Target, the 3-hydroxyacyl-[acyl-carrier-protein] dehydratase FabZ from Shewanella denitrificans: MSNQLNTMDIKEILKYLPHRYPFLLIDRVLDFTRGESLHAIKNVTINEPFFQGHFPVQPVMPGVLILEAMAQATGLLAFKTMSEEPSPNVLYYFAGIDKARFKRVVGPGDQIHFHVKMIKERRGIGVFIGEAYVDGELACSAEIMCARREISK

Starting binder, a 94-residue miniprotein: GEEDRETARGFVRFFRSLIRILFSLRNNEDFPDEEDRREFFREFKLLFRAYMRNFGADPEEIREFLSRLLNAIDESIEDAEELLEEFVEAVFSQ

Here is the predicted structure of the unmutated complex.
């Protein structure tokens, strides 16, 4: 049992994150350990909506969106750590960031690997260290706070 | 209807996150360059225009809103978030 990877495909991710096209930026979870860590990916293609209307000579994924995707990954870990089952009335969202560093450009054809680790949690606020890798190279790192929120319908 | 309200909530959720990221980055010692900050604001504006045009928002209203929003981000993140919610709700109520 402990040798099995805890994966989440897009159908499972949609149960935990309220984000939909074009706002959902996590394609797949490759593994997670409750209360500890999560490994997720995003495939960056030339057809991303954030390249729409922008035809610079070199399409570049905005750094702010790398951080947003990282925050969505922390939200998945937070939810899996603090809740046993999905709930349509609860979400975990970005509340703050510190120590952000950008080390390389991310563009079409890249697969981003997000590694997020929970370092503490208090009163529905989780603090995480997140790293984003492309081709084994660190592209971005940050400390992220994620907060629990009940959504009204 | 309800689909429009759900879409509006998704919009507000997404761009609120981006506003909070932009606000947090203004205090980041490892990302202090004014040129880099302007680049992130430029990317935010381009994203917002592209996404809001897909919902039929008037380009002049988008431009006016973005000017007000970016000024508010530097002074009060709560005011910036309120401006965002009001603008998105107005677009989807038309």
């Amino acid at each position: 049992m402990s040798n099995q990877l805890n994966t989440m495909d897009i159908k499972e991710i949609l149960k935990y994150l309220p984000h939909r096209y074009p706002f959902l930026l996590i394609d797949r979870v490759l593994d997670f350990t409750r209360g500890e860590s999560l490994h997720a990916i995003k495939n960056v293609t030339i057809n991303e909506p954030f390249f729409q209307g922008h035809f610079p000579v070199q399409p570049v994924m905005p750094g702010v969106l790398i951080l947003e995707a990282m925050a969505q990954a922390t939200g998945l870990l937070a939810f899996k750590t603090m809740s046993e089952e999905p709930s349509p009335n609860v979400l975990y969202y970005f509340a703050g960031i510190d120590k952000a560093r950008f080390k390389r450009v991310v563009g079409p054809g890249d697969q981003i690997h997000f590694h997020v680790k929970m370092i503490k949690e208090r009163r529905g606020i989780g603090v995480f260290i997140g790293e984003a890798y492309v081709d084994g190279e660190l592209a971005c790192s940050a400390e992220i706070m994620c907060a629990r929120r009940e959504i009204s319908k | 209807g309800e689909e429009d309200r759900e879409t509006a909530r998704g919009f507000v959720r997404f761009f609120r996150s981006l506003i909070r990221i932009l606000f947090s980055l203004r205090n980041n010692e490892d990302f202090p360059d004014e040129e880099d900050r302007r680049e992130f604001f430029r990317e935010f504006k381009l994203l917002f225009r592209a996404y809001m045009r897909n919902f039929g928002a008037d380009p002049e209203e988008i431009r006016e809103f973005l000017s007000r929003l970016l000024n508010a981000i530097d002074e009060s993140i709560e005011d910036a978030e309120e401006l965002l919610e009001e603008f998105v709700e107005a677009v989807f109520s038309q």

The site on FabZ combined a largely hydrophobic stretch (P62, G63, V64, L65 and L67, beside the acidic E68), a strand from F94 to D98 leading into a loop with F102, and patches around P18 to F23 and P49 to H54. The binder met it with two helices and their connecting loop. Its first helix laid F14, L18 and I21 against the hydrophobic stretch, while its second contributed F40, E43, L47 and Y51.

All structures and binding effects here were computed, and none has been tested experimentally. Each variant was built on, and compared with, the best design up to that point, called the working design.

## Variant 1: position 43

The swap E43→V, in the binder's second helix, was predicted to destabilize the complex severely. The glutamate had rested against target P62, and with valine the binder could no longer be placed reliably. Valine is shorter, uncharged and less suited to a helix, but the lone proline contact did not explain so large an effect. The starting design was retained.

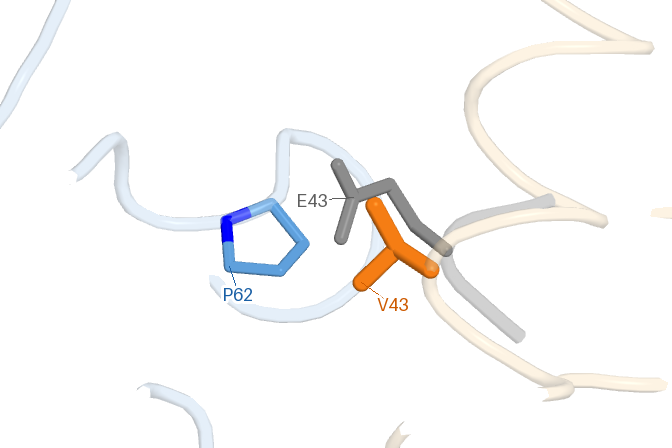
E43→V beside target P62, with the variant laid onto the earlier design's pose, the old side chain in gray, the new one in orange and the target in blue. Each close-up shows one of several predicted models, with close polar atoms joined by dashes; the description keeps to bonds found in a majority of the models.

## Variant 2: positions 21, 25, 51 and 54

Together, I21→Y, L25→F, Y51→R and N54→R were expected to reduce affinity sharply. No dependable binding arrangement emerged. Previously, I21 had nestled among target V64, L67, E68 and F94, L25 had touched L67, Y51 had covered P22, F23 and P49, and N54 had hydrogen-bonded to Q52. The rings may have crowded the first helix, or the arginines may have suited their surroundings poorly. No single swap could be blamed, and all were dropped.

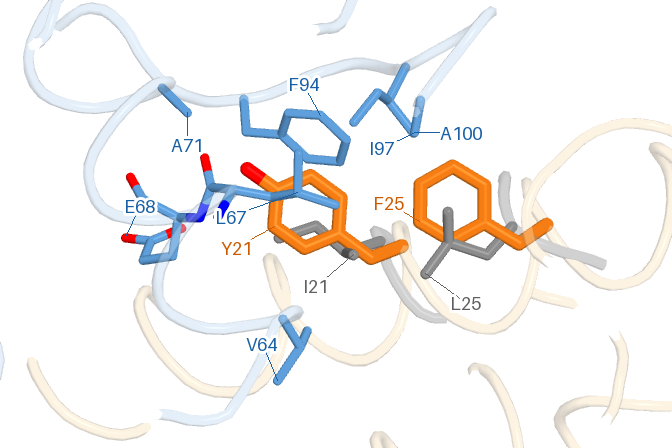
I21→Y and L25→F, laid onto the earlier design's pose, near target V64, L67, E68, F94 and I97.

## Variant 3: position 14

With F14→H in the first helix, the modelled interaction got weaker. Phenylalanine had spanned target F23, L65 and E68, whereas histidine reached only F23. The smaller, more polar ring probably covered this mostly greasy patch less well, and F14 stayed.

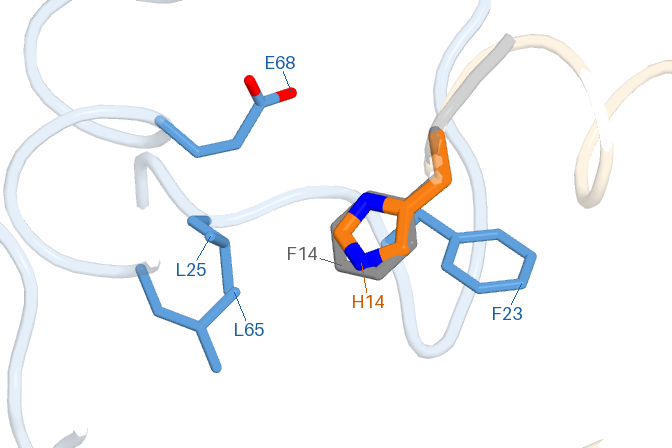
F14→H with target F23, L25, L65 and E68.

## Variant 4: position 20

The R20→I variant was predicted to bind more tightly and became the working design. Both side chains lay against target F94 from the binder's first helix, so the gain came without a new partner. Plausibly, a compact hydrocarbon suited the aromatic ring better than a flexible, charged arginine that had no salt bridge to the target.

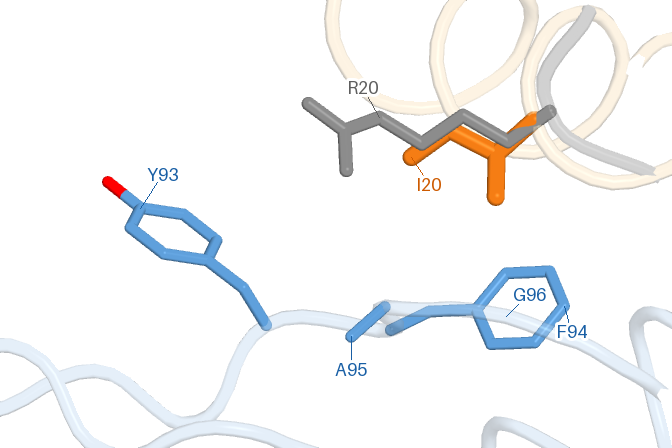
R20→I beside target Y93, F94, A95 and G96.

## Variant 5: position 10

G10→Q was expected to enhance affinity and was carried forward too. Glycine, in the first helix, had only grazed target F23. Glutamine reached the target's loop, hydrogen-bonding to the backbone of P18 and R20 and lying against H19, R20 and F23. These contacts offered a likely explanation, and replacing glycine may also have steadied the helix.

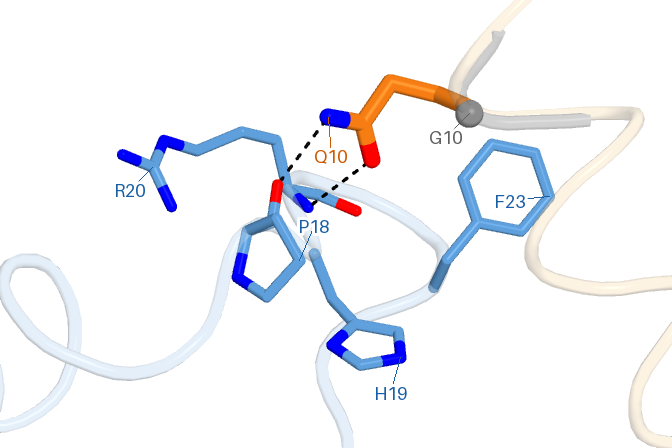
G10→Q with target P18, H19, R20 and F23.

## Variant 6: position 21

Swapping I21→M was predicted to destabilize the complex. Methionine kept the same target neighbours, V64, L67, E68 and F94, but binder L18 lost touch with E68, and binder N28 lost its packing and backbone hydrogen bond at K99. The longer, more flexible side chain may have seated the helix differently. Isoleucine was kept.

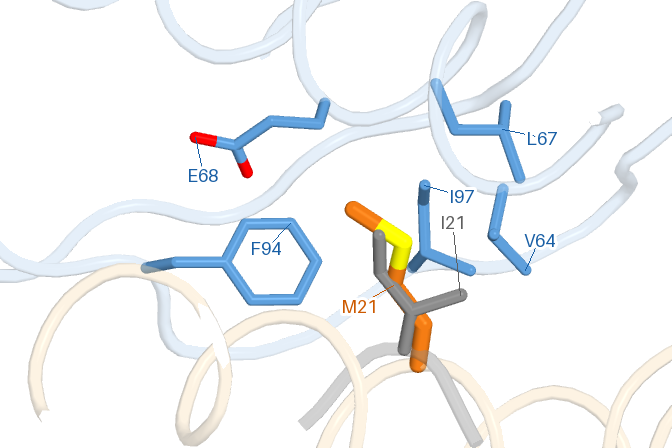
I21→M among target V64, L67, E68, F94 and I97.

## Variant 7: position 14

F14→H, now in a binder carrying Q10 and I20, again weakened the modelled interaction. Histidine held on to target F23 and gave up L65 and E68. Binder S17 gained a hydrogen bond to E68, but L18 slipped off that residue and Y51 off target P22. The added bond apparently could not repay the lost packing, so the swap was discarded.

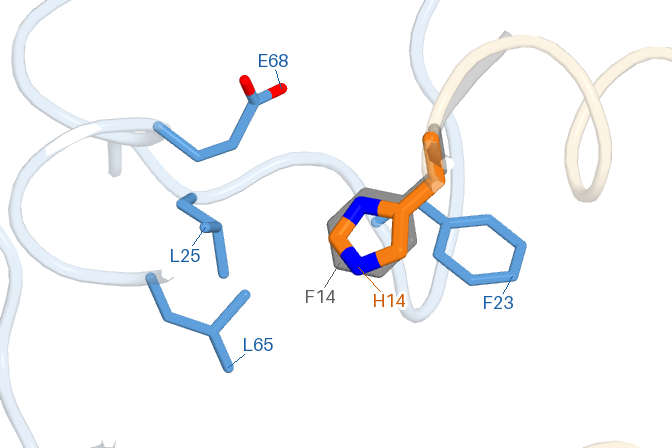
F14→H near target F23, L25, L65 and E68.

## Variant 8: position 46

L46→F left predicted affinity essentially unchanged. From the second helix, leucine had just brushed target H54, while phenylalanine spread over F50, Q52, G53 and H54. Meanwhile, binder L18 and N28 lost their packing against E68 and K99, respectively, which may have cancelled the benefit. The working design kept its leucine.

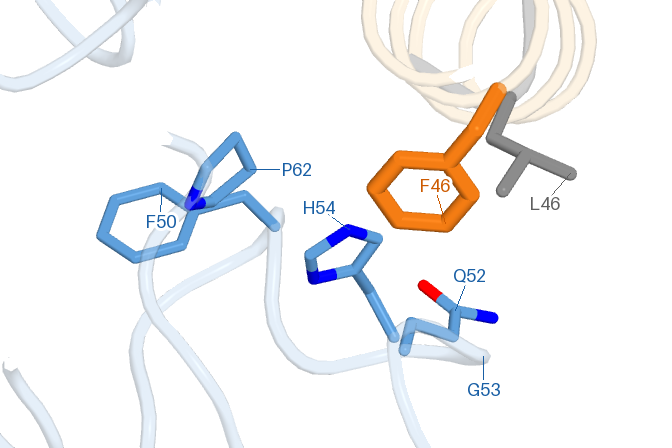
L46→F with target F50, Q52, G53, H54 and P62.

## Variant 9: position 13

The binder with R13→D was predicted to bind more weakly. Arginine had stretched from the first helix to lie against target P18 and H19, and aspartate made no lasting contact. Lost reach was the simplest explanation, although the charge reversal could have contributed. R13 remained.

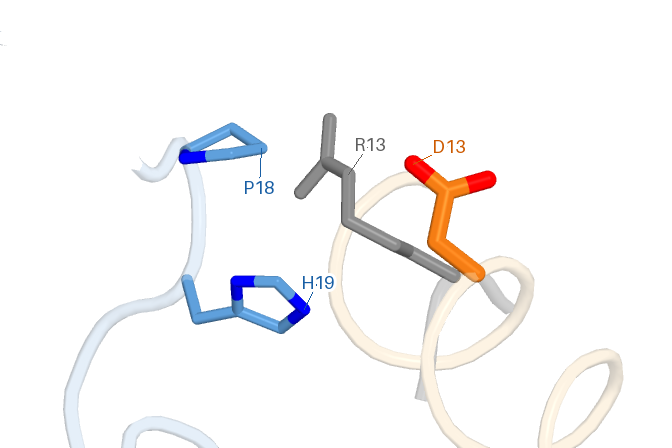
R13→D near target P18 and H19.

## Variant 10: position 14

A large drop in affinity was expected for F14→I. Isoleucine touched target F23 and E68 but missed L65. Binder S17 gained a hydrogen bond to E68, while L18 lost contact with it and N28 lost its bond to the K99 backbone. Hydrophobicity alone seemed insufficient, and a flat ring may have fitted better than a branched chain. The swap was rejected.

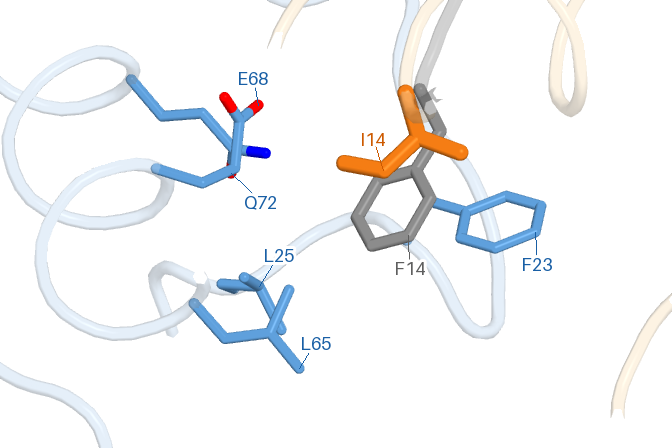
F14→I with target F23, L25, L65, E68 and Q72.

## Variant 11: position 52

M52→L made no appreciable difference to the modelled interaction. Neither side chain at this second-helix position made sustained contact with FabZ, consistent with a conservative change away from the interface. Methionine stayed.

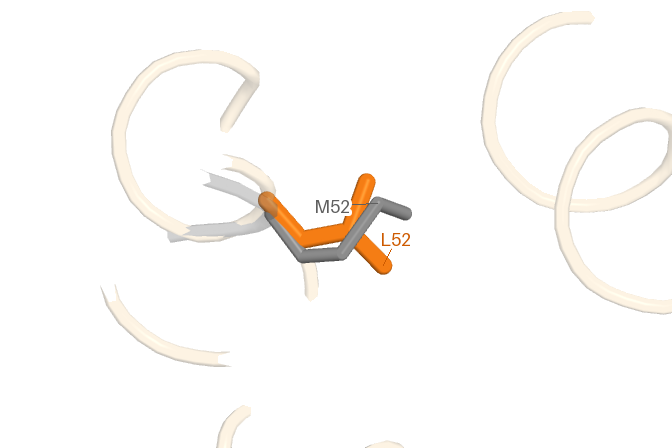
M52→L, with no target residue close enough to be drawn.

## Variant 12: position 28

Predicted binding was about the same after N28→D, in the binder's loop. Aspartate preserved the hydrogen bond to the target's K99 backbone, but lost the packing on that residue and brought a negative charge near target D98. The position seemed tolerant, though the swap was not adopted.

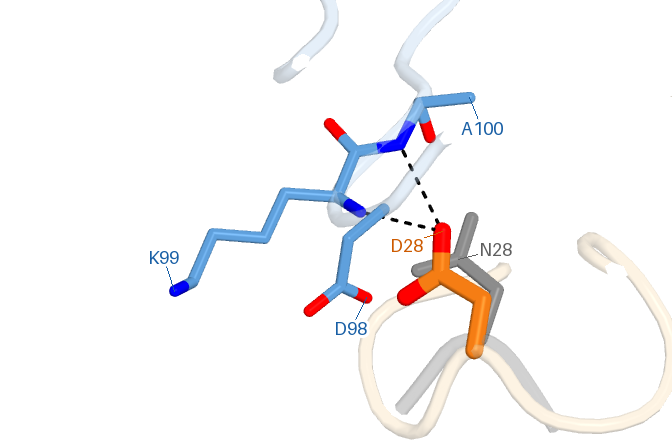
N28→D beside target D98, K99 and A100.

## Variant 13: positions 14, 40, 46 and 50

The combination of F14→H, F40→H, L46→F and A50→L was predicted to stabilize the complex, and all four swaps entered the working design. H14 again touched only target F23. At position 40, histidine kept contact with F102 and exchanged G63 for V64. F46 covered target F50, G53 and H54, and L50 put a larger side chain against Q52. Elsewhere, binder E43 gained packing on V64, while L18 lost E68 and L47 lost target F50.

Alone, F14→H had been unfavorable and L46→F neutral in the predictions, and the other swaps had not been isolated. The second helix may have settled into a better fit, but the credit belonged to the set.

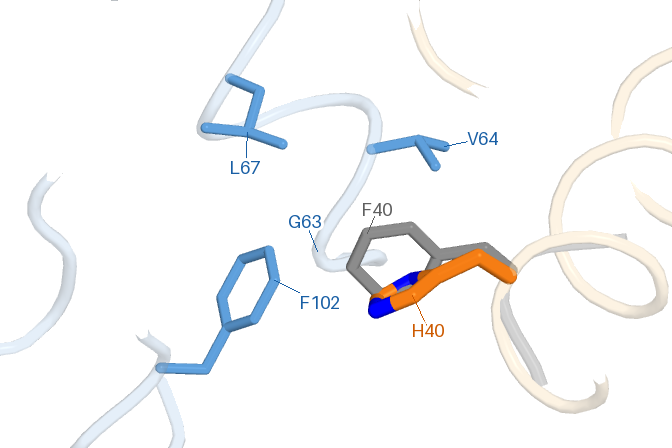
F40→H with target G63, V64, L67 and F102.

## Variant 14: position 52

In this new background, M52→L again had no clear effect on expected affinity. The position still had no steady partner on FabZ with either residue, and the working design was left as it was.

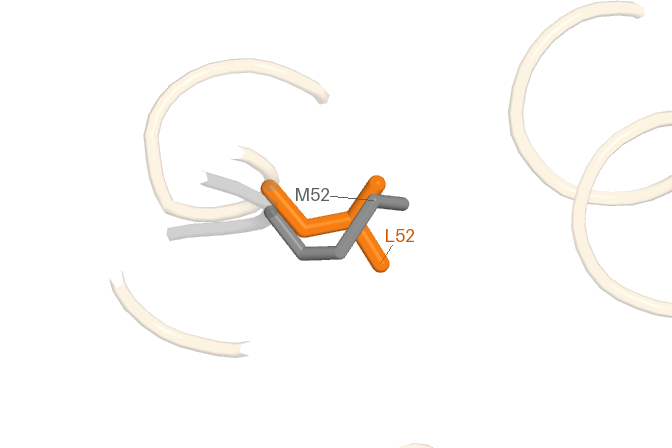
M52→L, with no target residue near enough to show.

## Variant 15: positions 14, 18, 43 and 50

With H14→Y, L18→I, E43→I and L50→F, the modelled interaction got much weaker. Tyrosine reached target L65 as well as F23, I18 touched L65 in place of V64, and the new phenylalanine stayed on Q52. In the working design, E43 had packed against P62 and V64 and hydrogen-bonded to the backbone of G63 and V64. Isoleucine could form no such bonds and lay against H54 and P62.

Binder H40 also lost target F102, and F46 lost target F50 and H54. A new salt bridge from binder D30 to R101 and a contact from binder R16 to Y93 did not appear to compensate. The glutamate's removal was a suspect, but this variant could not separate the swaps, and none was kept.

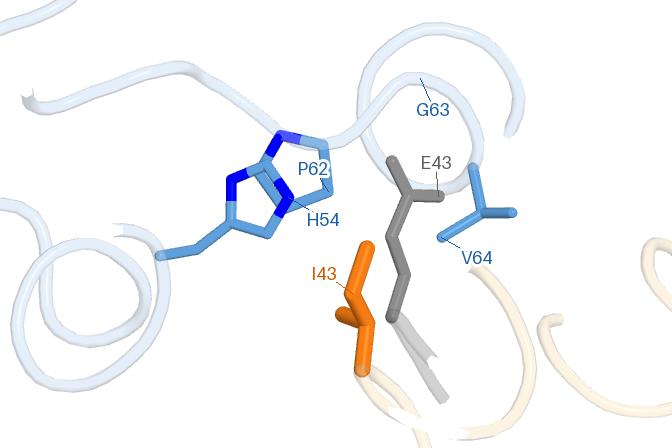
E43→I with target H54, P62, G63 and V64.

## Variant 16: position 31

F31→Y was predicted to leave the complex about as stable as before. Both rings leaned from the binder's loop onto target F102, and the added hydroxyl made no hydrogen bond to FabZ. Phenylalanine was retained.

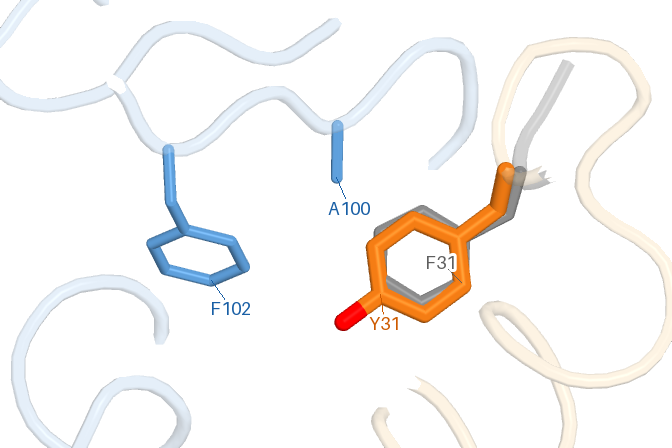
F31→Y near target A100 and F102.

## Variant 17: positions 10, 31, 43 and 50

The variant carrying Q10→L, F31→E, E43→T and L50→R was predicted to bind far more weakly. Leucine lost the glutamine's backbone hydrogen bonds and only skimmed target P18 and R20, while E31 all but left F102. Threonine still touched P62 and V64 but did not bond to the G63 and V64 backbone. R50 gained a hydrogen bond to Q52, as did binder N28 to the A100 backbone. With several anchors disturbed at once, the loss could not be assigned to any one, and the set was discarded.

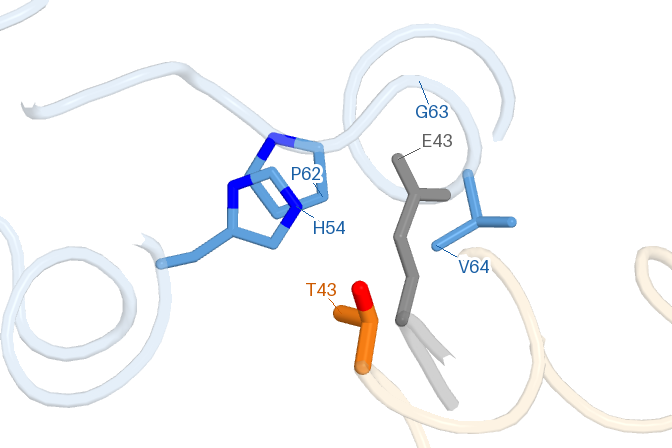
E43→T with target H54, P62, G63 and V64.

## Variant 18: position 43

On its own, E43→I was expected to reduce affinity drastically, so glutamate stayed. Isoleucine touched target H54 and P62, giving up the packing on V64 and the hydrogen bonds to the G63 and V64 backbone. This swap could therefore have accounted for the decline in variant 15. Backbone NH groups at the start of a helix are good partners for a carboxylate, and valine, threonine and isoleucine probably all lacked the reach and charge to serve them.

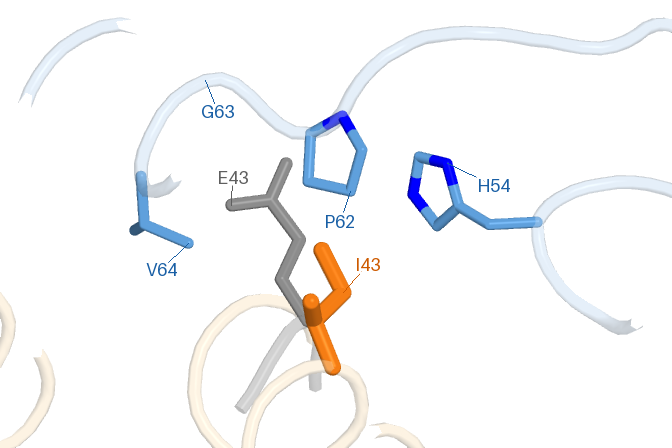
E43→I beside target H54, P62, G63 and V64.

## What FabZ asks of a binder

The best design was variant 13, which carried G10→Q, F14→H, R20→I, F40→H, L46→F and A50→L and was predicted to bind much more tightly than the start, in a confidently modelled pose.

Final binder: GEEDRETARQFVRHFRSLIIILFSLRNNEDFPDEEDRREHFREFKFLFRLYMRNFGADPEEIREFLSRLLNAIDESIEDAEELLEEFVEAVFSQ

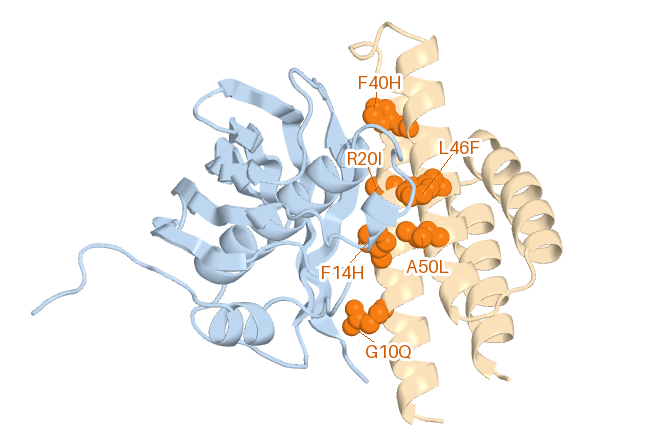
The final complex, with the target in pale blue, the binder in pale orange and the side chains that differ from the start as orange spheres.

The predictions most clearly favored glutamate at binder position 43, facing the backbone of target G63 and V64. Every variant with a short, branched residue there fared far worse. They also favored glutamine at 10, bonding to the backbone of target P18 and R20, and a long side chain such as arginine at 13, against P18 and H19.

Between these polar anchors, the models favored well-fitted hydrophobic packing: isoleucine at 20 against target F94, and isoleucine at 21 among V64, L67, E68 and F94. Position 14 did best with a ring against target F23. Phenylalanine was preferred in single swaps, and histidine came through only alongside H40, F46 and L50, which are best treated as a group. Either phenylalanine or tyrosine served at 31 against target F102, and positions 28 and 52 tolerated conservative changes.

The predictions argued against aspartate at 13, isoleucine at 14, methionine at 21 and, above all, trading the carboxylate at 43 for a hydrophobic side chain.